An aspartate in a loop just ahead of a short helix marked the antibody's site on the target, a bacterial DUF4387 domain-containing protein.

Target sequence: MTQLSEVATDIRSKNAGPFWITVDVFLPDEETYHRATTSSLTDPLAIGAQFSVDPDHIRVFPLPELRVIKISLPRPRAQGSRGERDMHAGQQFVPLLGIHIGS

Starting antibody Fv: VH: EVQLVESGGGLVKPGGSLRLSCAASGFNIGRKQMHWVRQTPEKRLEWVATINMDNGITYFPDSVKGRFTISRDNAKNSLYLQMNSLRAEDTAVYYCARLLRIYPPYPDHNNDVWGQGTTVTVSS VL: DIVMTQTPLSLSVTPGQPASISCKSSQRLVFFNDTILLNWYLQKPGQSPQLLIYYVSKRFSGVPDRFSGSGSGTDFTLKISRVEAEDVGVYYCMQVNEKPFTFGGGTKVEIK

This is the structural model for those sequences.
């Protein structure tokens, strides 16, 4: 089983206004990009489970010319967080690191 | 309210093709993840295709990958399954479905909905 | 692929008596955040499958409280506290945690 963290060349997230974030997943080659686009990484229901957000508010945009998968979602709320203040969206992609891509 | 109605099943010879249709009402089919699930004569249930909301990304098990395609027409609020290179083991009742996978769960009866099914028989 | 194994294959129950159906997965269904998308369906004679239990243990809309689900890891159970005539049919577990989505082989429940 191959996790996203093992194959992505970069994963970046940023705020898209006060209530939304975007996550960009950069893949190294066409084969890995294809495997990622047919995996749970592009399934809003799987993403929703990882972020604890309503999948109806998740949008996934494959960008094949850049080998990027862009994900837009509501700003997640971490259950059990002791008020950790990560107002920068730079670490919001952590729940995606465990998504399996490939076989 | 929310309904799914399949059509297009029938008898087809091995190697042939068939296109199934699923008319949706009571919701916008392009805004929901949609599936095809089949039930074999032995009563086994098998997932065979998924199409994502919005972006239309598709998923298939290995048993049908490359032979089946799933698509939708948002203007007609309809889902399709194109089946090519049919084999005897593809004989089944084919259901169009919305499957409950939502997290967090505040589902109502509209979040898991199956059609009545359409029968495909692949036989010489 | 995750194989879902149901036991028993069939079950004959006196009305009013309890029934229990086991579903075992070939691997743990726990994801990074402990989410388990394990559903139970009933297919009554001549009908399409209808959802009974989702998320291991939550009753779907309109499902009587005599139906309950439990389990974790690889072992899941559907219980019917008092079987009624309308409960006749084939019961299936289904995992939707990862593709390919897979069903158990089914458990036929009938009244004796």
């Amino acid at each position: 089983m191959t996790q996203l963290s093992e194959v992505a060349t970069d994963i970046r997230s940023k705020n898209a206004g006060p209530f939304w974030i975007t996550v960009d997943v950069f893949l190294p080659d066409e084969e890995t990009y294809h495997r990622a686009t047919t995996s749970s990484l592009t399934d809003p229901l799987a993403i929703g489970a990882q972020f604890s957000v309503d999948p109806d508010h998740i949008r996934v945009f494959p960008l094949p010319e850049l080998r990027v998968i862009k994900i837009s979602l509501p700003r997640p709320r971490a259950q059990g967080s002791r008020g950790e203040r990560d107002m920068h969206a730079g670490q919001q992609f952590v729940p995606l690191l465990g998504i399996h891509i490939g076989s | 309210e929310v309904q799914l109605v399949e059509s297009g099943g029938g008898l087809v010879k091995p190697g042939g093709s068939l296109r199934l249709s699923c008319a949706a009402s009571g919701f916008n089919i392009g805004r929901k993840q949609m599936h095809w699930v089949r039930q074999t004569p032995e009563k086994r249930l098998e997932w065979v295709a998924t199409i994502n909301m919005d972006n239309g990304i598709t998923y298939f098990p290995d048993s049908v990958k490359g032979r089946f395609t799933i698509s939708r027409d948002n203007a007609k609020n309809s889902l399709y399954l194109q089946m090519n290179s049919l084999r005897a083991e593809d004989t089944a009742v084919y259901y169009c479905a919305r499957l409950l996978r939502i997290y967090p769960p505040y589902p109502d009866h509209n979040n898991d909905v199956w059609g009545q099914g359409t029968t495909v028989t692949v036989s010489s | 692929d995750i194989v879902m194994t149901q036991t028993p294959l069939s079950l004959s129950v006196t009305p009013g008596q309890p029934a229990s159906i086991s579903c075992k997965s070939s691997q743990r269904l726990v994801f990074f955040n402990d989410t388990i998308l394990l559903n139970w369906y009933l297919q009554k004679p001549g009908q399409s499958p209808q959802l009974l239990i989702y998320y291991v243990s939550k009753r779907f809309s309109g499902v009587p409280d005599r139906f309950s689900g439990s389990g974790s890891g690889t072992d899941f159970t559907l219980k019917i506290s008092r079987v009624e005539a309308e409960d006749v049919g084939v019961y299936y577990c289904m995992q939707v945690n990862e593709k390919p989505f897979t069903f158990g082989g089914g458990t036929k429940v009938e009244i004796k």

All complexes were modelled, and every binding outcome was predicted from them rather than measured. Antibody residues are labelled HC (heavy chain) or LC (light chain) and numbered sequentially along each chain; unlabelled residues belong to the target.

## Round 1

I to L at HC position 57, with F to P at LC position 32, was predicted to be strongly favorable for binding. The leucine kept the isoleucine's packing against T42 and P62, while the proline retained Q50 and exchanged P95 for A46. Elsewhere, HC Y103 gained hydrogen bonds to the L45 and A49 backbone, although some polar contacts with T42 and D43 disappeared. Neither replacement could be credited alone, and both entered the current lead.

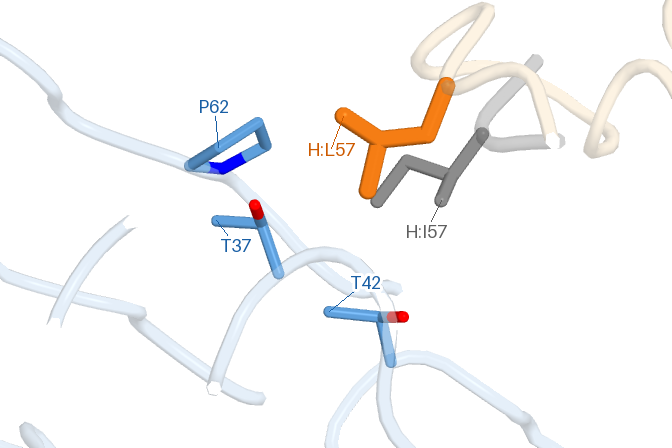
I to L at HC position 57 near T37, T42 and P62, with the old side chain gray, the new one orange and target residues blue. In every panel, a dashed line is a polar contact in that particular model; only those that persist from model to model count as bonds in the text.

## Round 2

A variant with M to W at HC position 53 and N to V at LC position 33 was inferior to the current lead in predicted binding. The tryptophan reached beyond P44 to L45 and P55, but the valine lost the asparagine's hydrogen bond to the A49 backbone. The antibody shifted and HC Y103 lost its backbone hydrogen bonds, which may have outweighed the added packing.

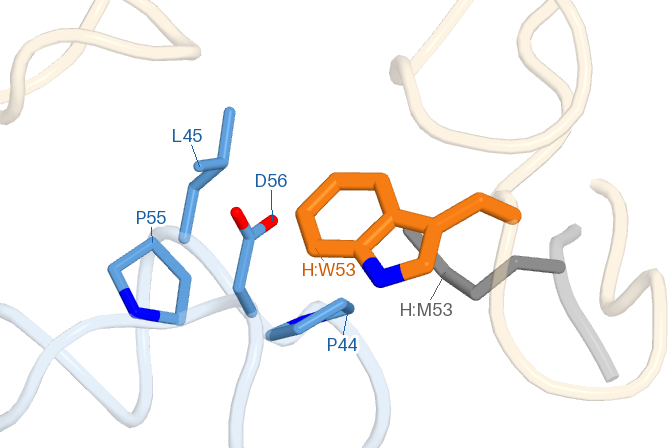
M to W at HC position 53, with P44, L45, P55 and D56.

## Round 3

When D to E at HC position 54 and N to I at HC position 55 were made, predicted binding went up. The longer acid preserved the salt bridge to R59. The isoleucine stayed against P62 and traded a hydrogen bond to the V60 backbone for nonpolar contact with that residue. Their contributions were not separated here, and both were carried forward.

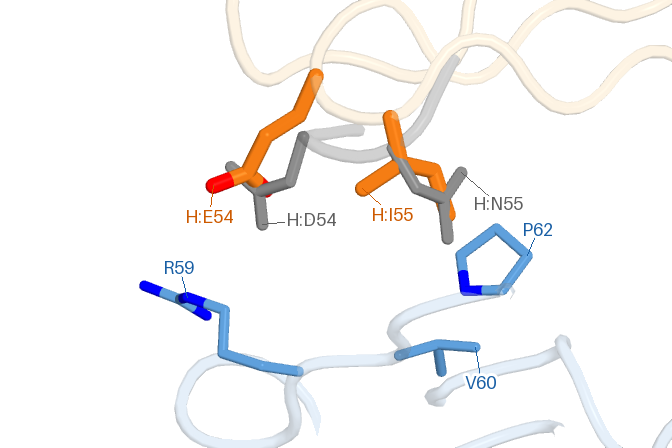
D to E at HC position 54 and N to I at HC position 55, with R59, V60 and P62.

## Round 4

R to Y at HC position 101, with Y to L at HC position 103, appeared to impair modelled binding severely. The arginine's salt bridge to D43 gave way to a neutral hydrogen bond. The leucine still lay against L45 and A49 but could not bond to their backbone. Either loss of polar chemistry could have contributed.

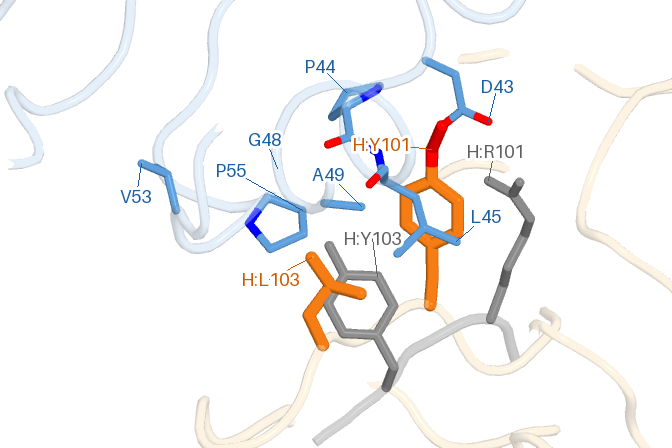
R to Y at HC position 101 and Y to L at HC position 103, with D43, L45, A49 and P55.

## Round 5

I to L at HC position 55 was computed to be unfavorable for binding. The isoleucine had touched both V60 and P62, whereas the leucine reached only V60. Since these isomers are similarly hydrophobic, the lost fit against P62 was the likely cause.

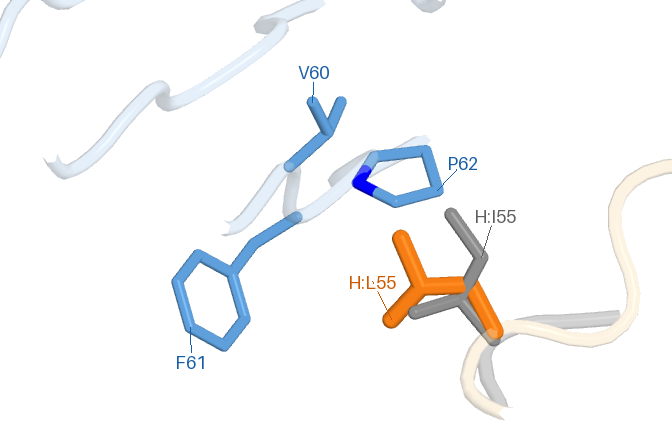
I to L at HC position 55, with V60, F61 and P62.

## Round 6

Set against the current lead, a variant with N to Q at HC position 52 and T to Q at LC position 35 was indistinguishable in predicted binding. Neither original residue had engaged the target consistently. HC Q52 added a hydrogen bond to the T42 backbone, LC Q35 remained unengaged, and LC P32 lost contact with A49. Neither replacement was kept.

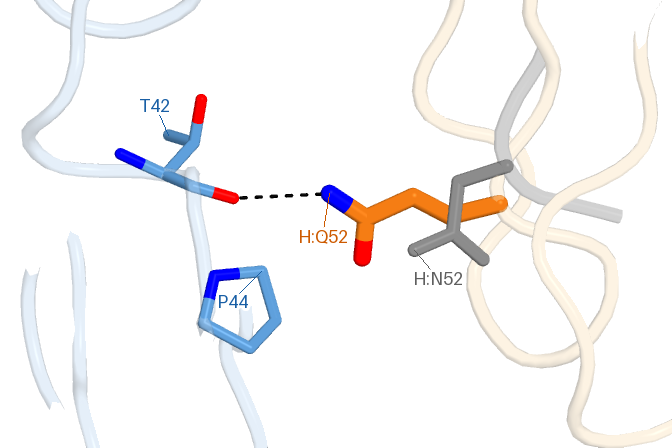
N to Q at HC position 52, with T42 and P44.

## Round 7

With R to Q at HC position 31 and R to M at HC position 101, predicted binding fell sharply. The complex could not be modelled reliably, leaving the new contacts unknown. HC R31 had sat near the like-charged R59, while HC R101 had paired with D43, so removing the latter charge seemed the likelier cause.

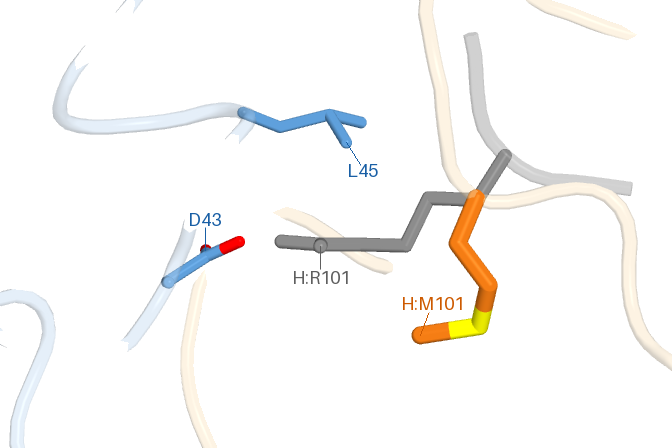
R to M at HC position 101, with D43 and L45, the variant superimposed on the earlier design's pose.

## Round 8

Y to H at HC position 103, with N to L at LC position 33, appeared to weaken predicted binding greatly. No dependable pose emerged. Both original residues had rested on A49, and the shorter histidine may have been unable to reproduce the tyrosine's backbone hydrogen bonds, although its effect was not isolated.

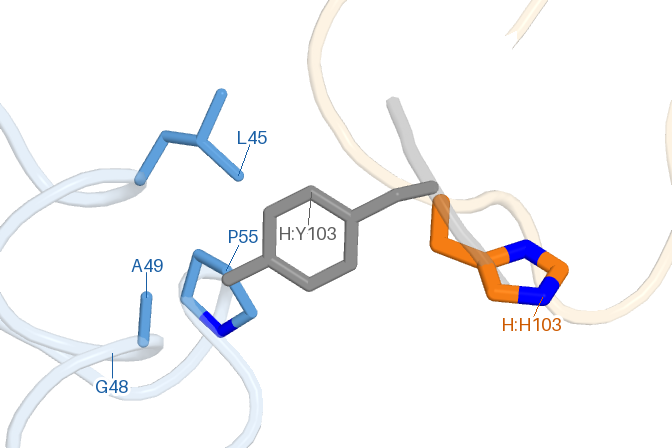
Y to H at HC position 103, with L45, G48, A49 and P55.

## Round 9

I to N at HC position 55 was favorable for predicted binding and entered the current lead. The restored asparagine regained its hydrogen bond to the V60 backbone while keeping P62, and HC L57 picked up T37. This strand apparently suited a polar partner better than a purely hydrophobic one, implying that HC E54 had supplied the gain in round 3.

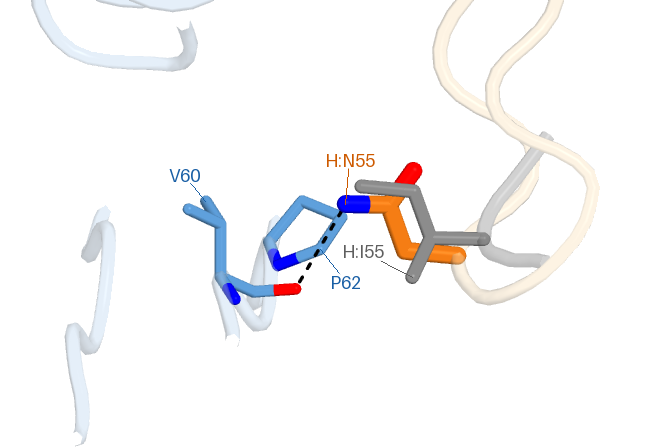
I to N at HC position 55, with V60 and P62.

## Round 10

A variant with I to Y at HC position 102 and Y to N at HC position 106 was predicted to bind less well than the current lead. HC position 102 only grazed the target with either residue. HC N106 kept contact with D54 and P55 but lost the original tyrosine's packing on V53 and hydrogen bonds to the S52 and V53 backbone, plausibly explaining the decline.

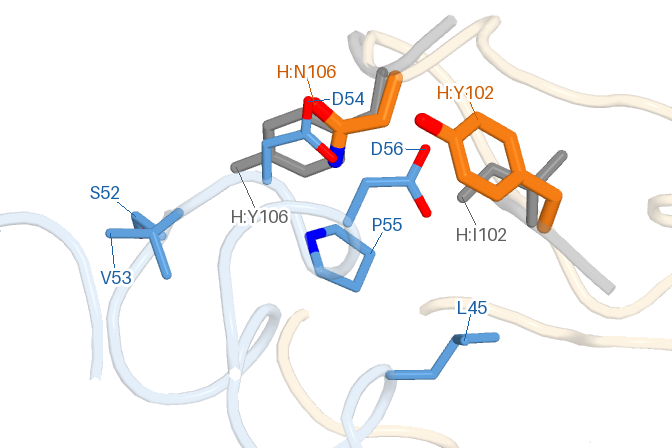
I to Y at HC position 102 and Y to N at HC position 106, with L45 and S52 through D56.

## Round 11

When P to V was made at LC position 32, predicted binding stayed about level. The valine kept the contacts with A49 and Q50 and added A46, suggesting that this helix face accepted either compact nonpolar residue. The proline was retained.

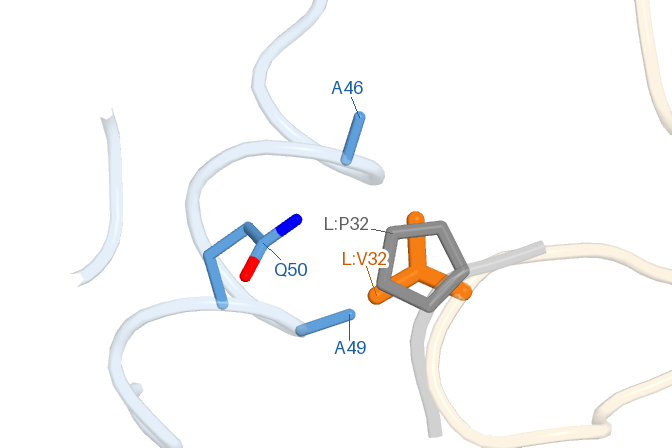
P to V at LC position 32, with A46, A49 and Q50.

## Round 12

R to D at HC position 101, with Y to F at HC position 103, appeared to impair computed binding heavily. The antibody could not be placed with confidence. The aspartate would have brought a negative charge toward D43, and phenylalanine lacked the hydroxyl for bonding to the helix backbone; either might have been responsible.

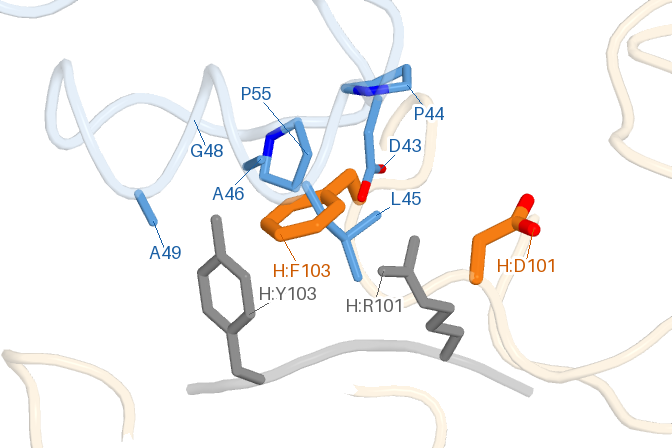
R to D at HC position 101 and Y to F at HC position 103, with D43, L45 and A49, the variant superimposed on the earlier design's pose.

## Round 13

L to T at HC position 57 was strongly unfavorable for predicted binding. The leucine had spanned T37, T42 and P62, whereas the smaller, more polar threonine lost T42 and merely brushed the others. This patch probably needed more nonpolar bulk than threonine offered.

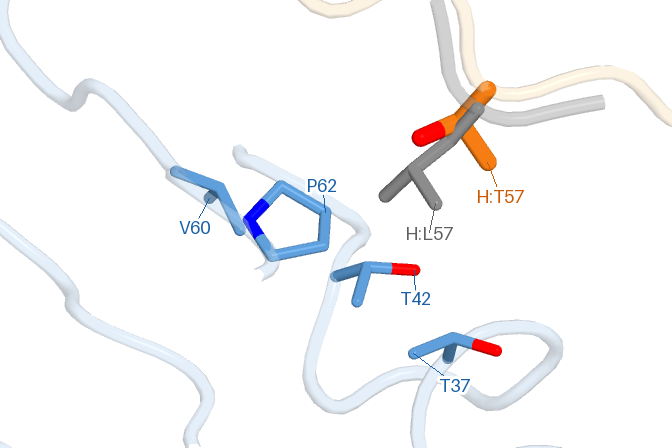
L to T at HC position 57, with T37, T42, V60 and P62.

## Round 14

The variant with R to K at HC position 101 was far inferior to the current lead in predicted binding. Despite its positive charge, lysine held neither the D43 salt bridge nor the L45 packing, and HC Y103 lost its backbone hydrogen bonds. Arginine's reach and flat guanidinium group therefore seemed to matter beyond charge alone.

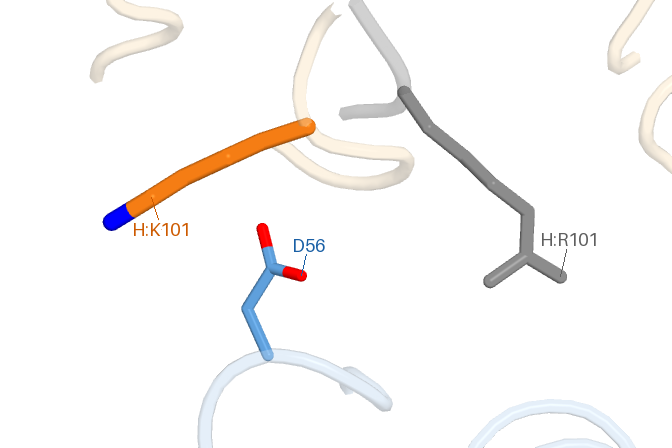
R to K at HC position 101, with D56, the old binder superimposed on the new pose.

## Round 15

With L to I at HC position 100 and N to S at LC position 33, predicted binding was essentially unchanged. HC position 100 made no lasting target contact in either form. The serine only skimmed A49, where the asparagine had packed, and HC H109 gained contact with D56. Neither replacement was adopted.

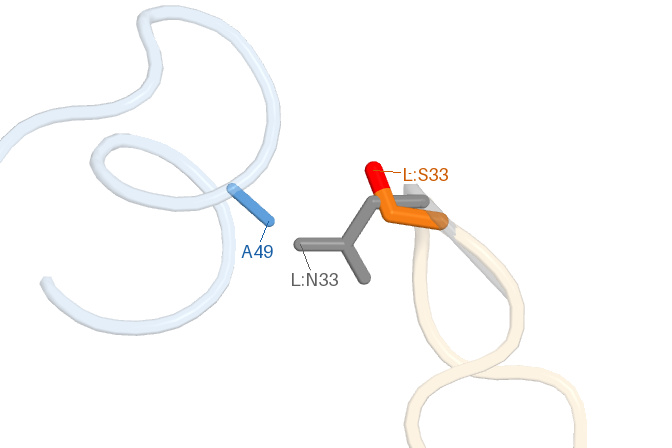
N to S at LC position 33, with A49.

## Round 16

L to Y at HC position 57, with R to Y at HC position 101, appeared to reduce predicted binding sharply. HC Y57 added contact with V60, while HC Y101 kept L45 but lost the D43 salt bridge. The pose shifted, parting HC N55 from P62 and HC Y59 from T38. Added bulk, lost charge or both could have been at fault.

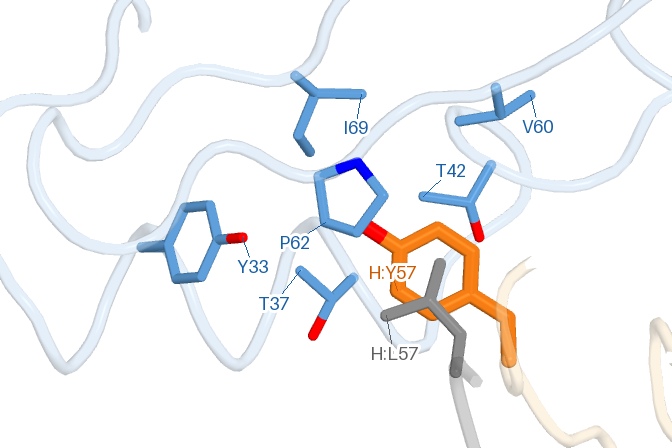
L to Y at HC position 57, with target residues Y33, T37, T42, V60, P62 and I69.

## What the predictions favored

The best design was the lead from round 9, predicted to bind far better than the start. It carried D to E at HC position 54, I to L at HC position 57 and F to P at LC position 32.

Final sequence: VH: EVQLVESGGGLVKPGGSLRLSCAASGFNIGRKQMHWVRQTPEKRLEWVATINMENGLTYFPDSVKGRFTISRDNAKNSLYLQMNSLRAEDTAVYYCARLLRIYPPYPDHNNDVWGQGTTVTVSS VL: DIVMTQTPLSLSVTPGQPASISCKSSQRLVFPNDTILLNWYLQKPGQSPQLLIYYVSKRFSGVPDRFSGSGSGTDFTLKISRVEAEDVGVYYCMQVNEKPFTFGGGTKVEIK

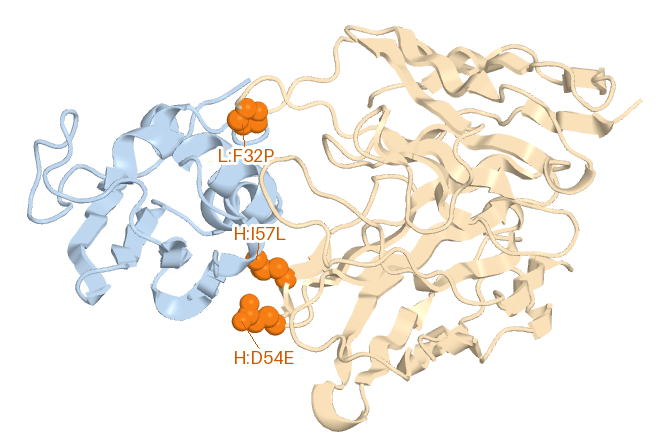
The final complex, with the target pale blue, the binder pale orange and side chains differing from the start as orange spheres.

The predictions favored arginine at HC position 101, paired with D43 and resting on L45. Tyrosines at HC positions 103 and 106 combined packing with backbone hydrogen bonds, although each was replaced only alongside another residue. Along the target strand, the preferred residues were glutamate at HC position 54 for R59, asparagine at HC position 55 for the V60 backbone, and leucine at HC position 57 between T37, T42 and P62. Compact proline or valine served at LC position 32.

The models argued against replacing HC R101, even with lysine, shrinking HC L57 to a polar residue, or making HC position 55 hydrophobic. Variants with larger aromatics at HC position 53 or 57, each accompanied by another replacement, gained local contacts but shifted the pose and were predicted to bind less well.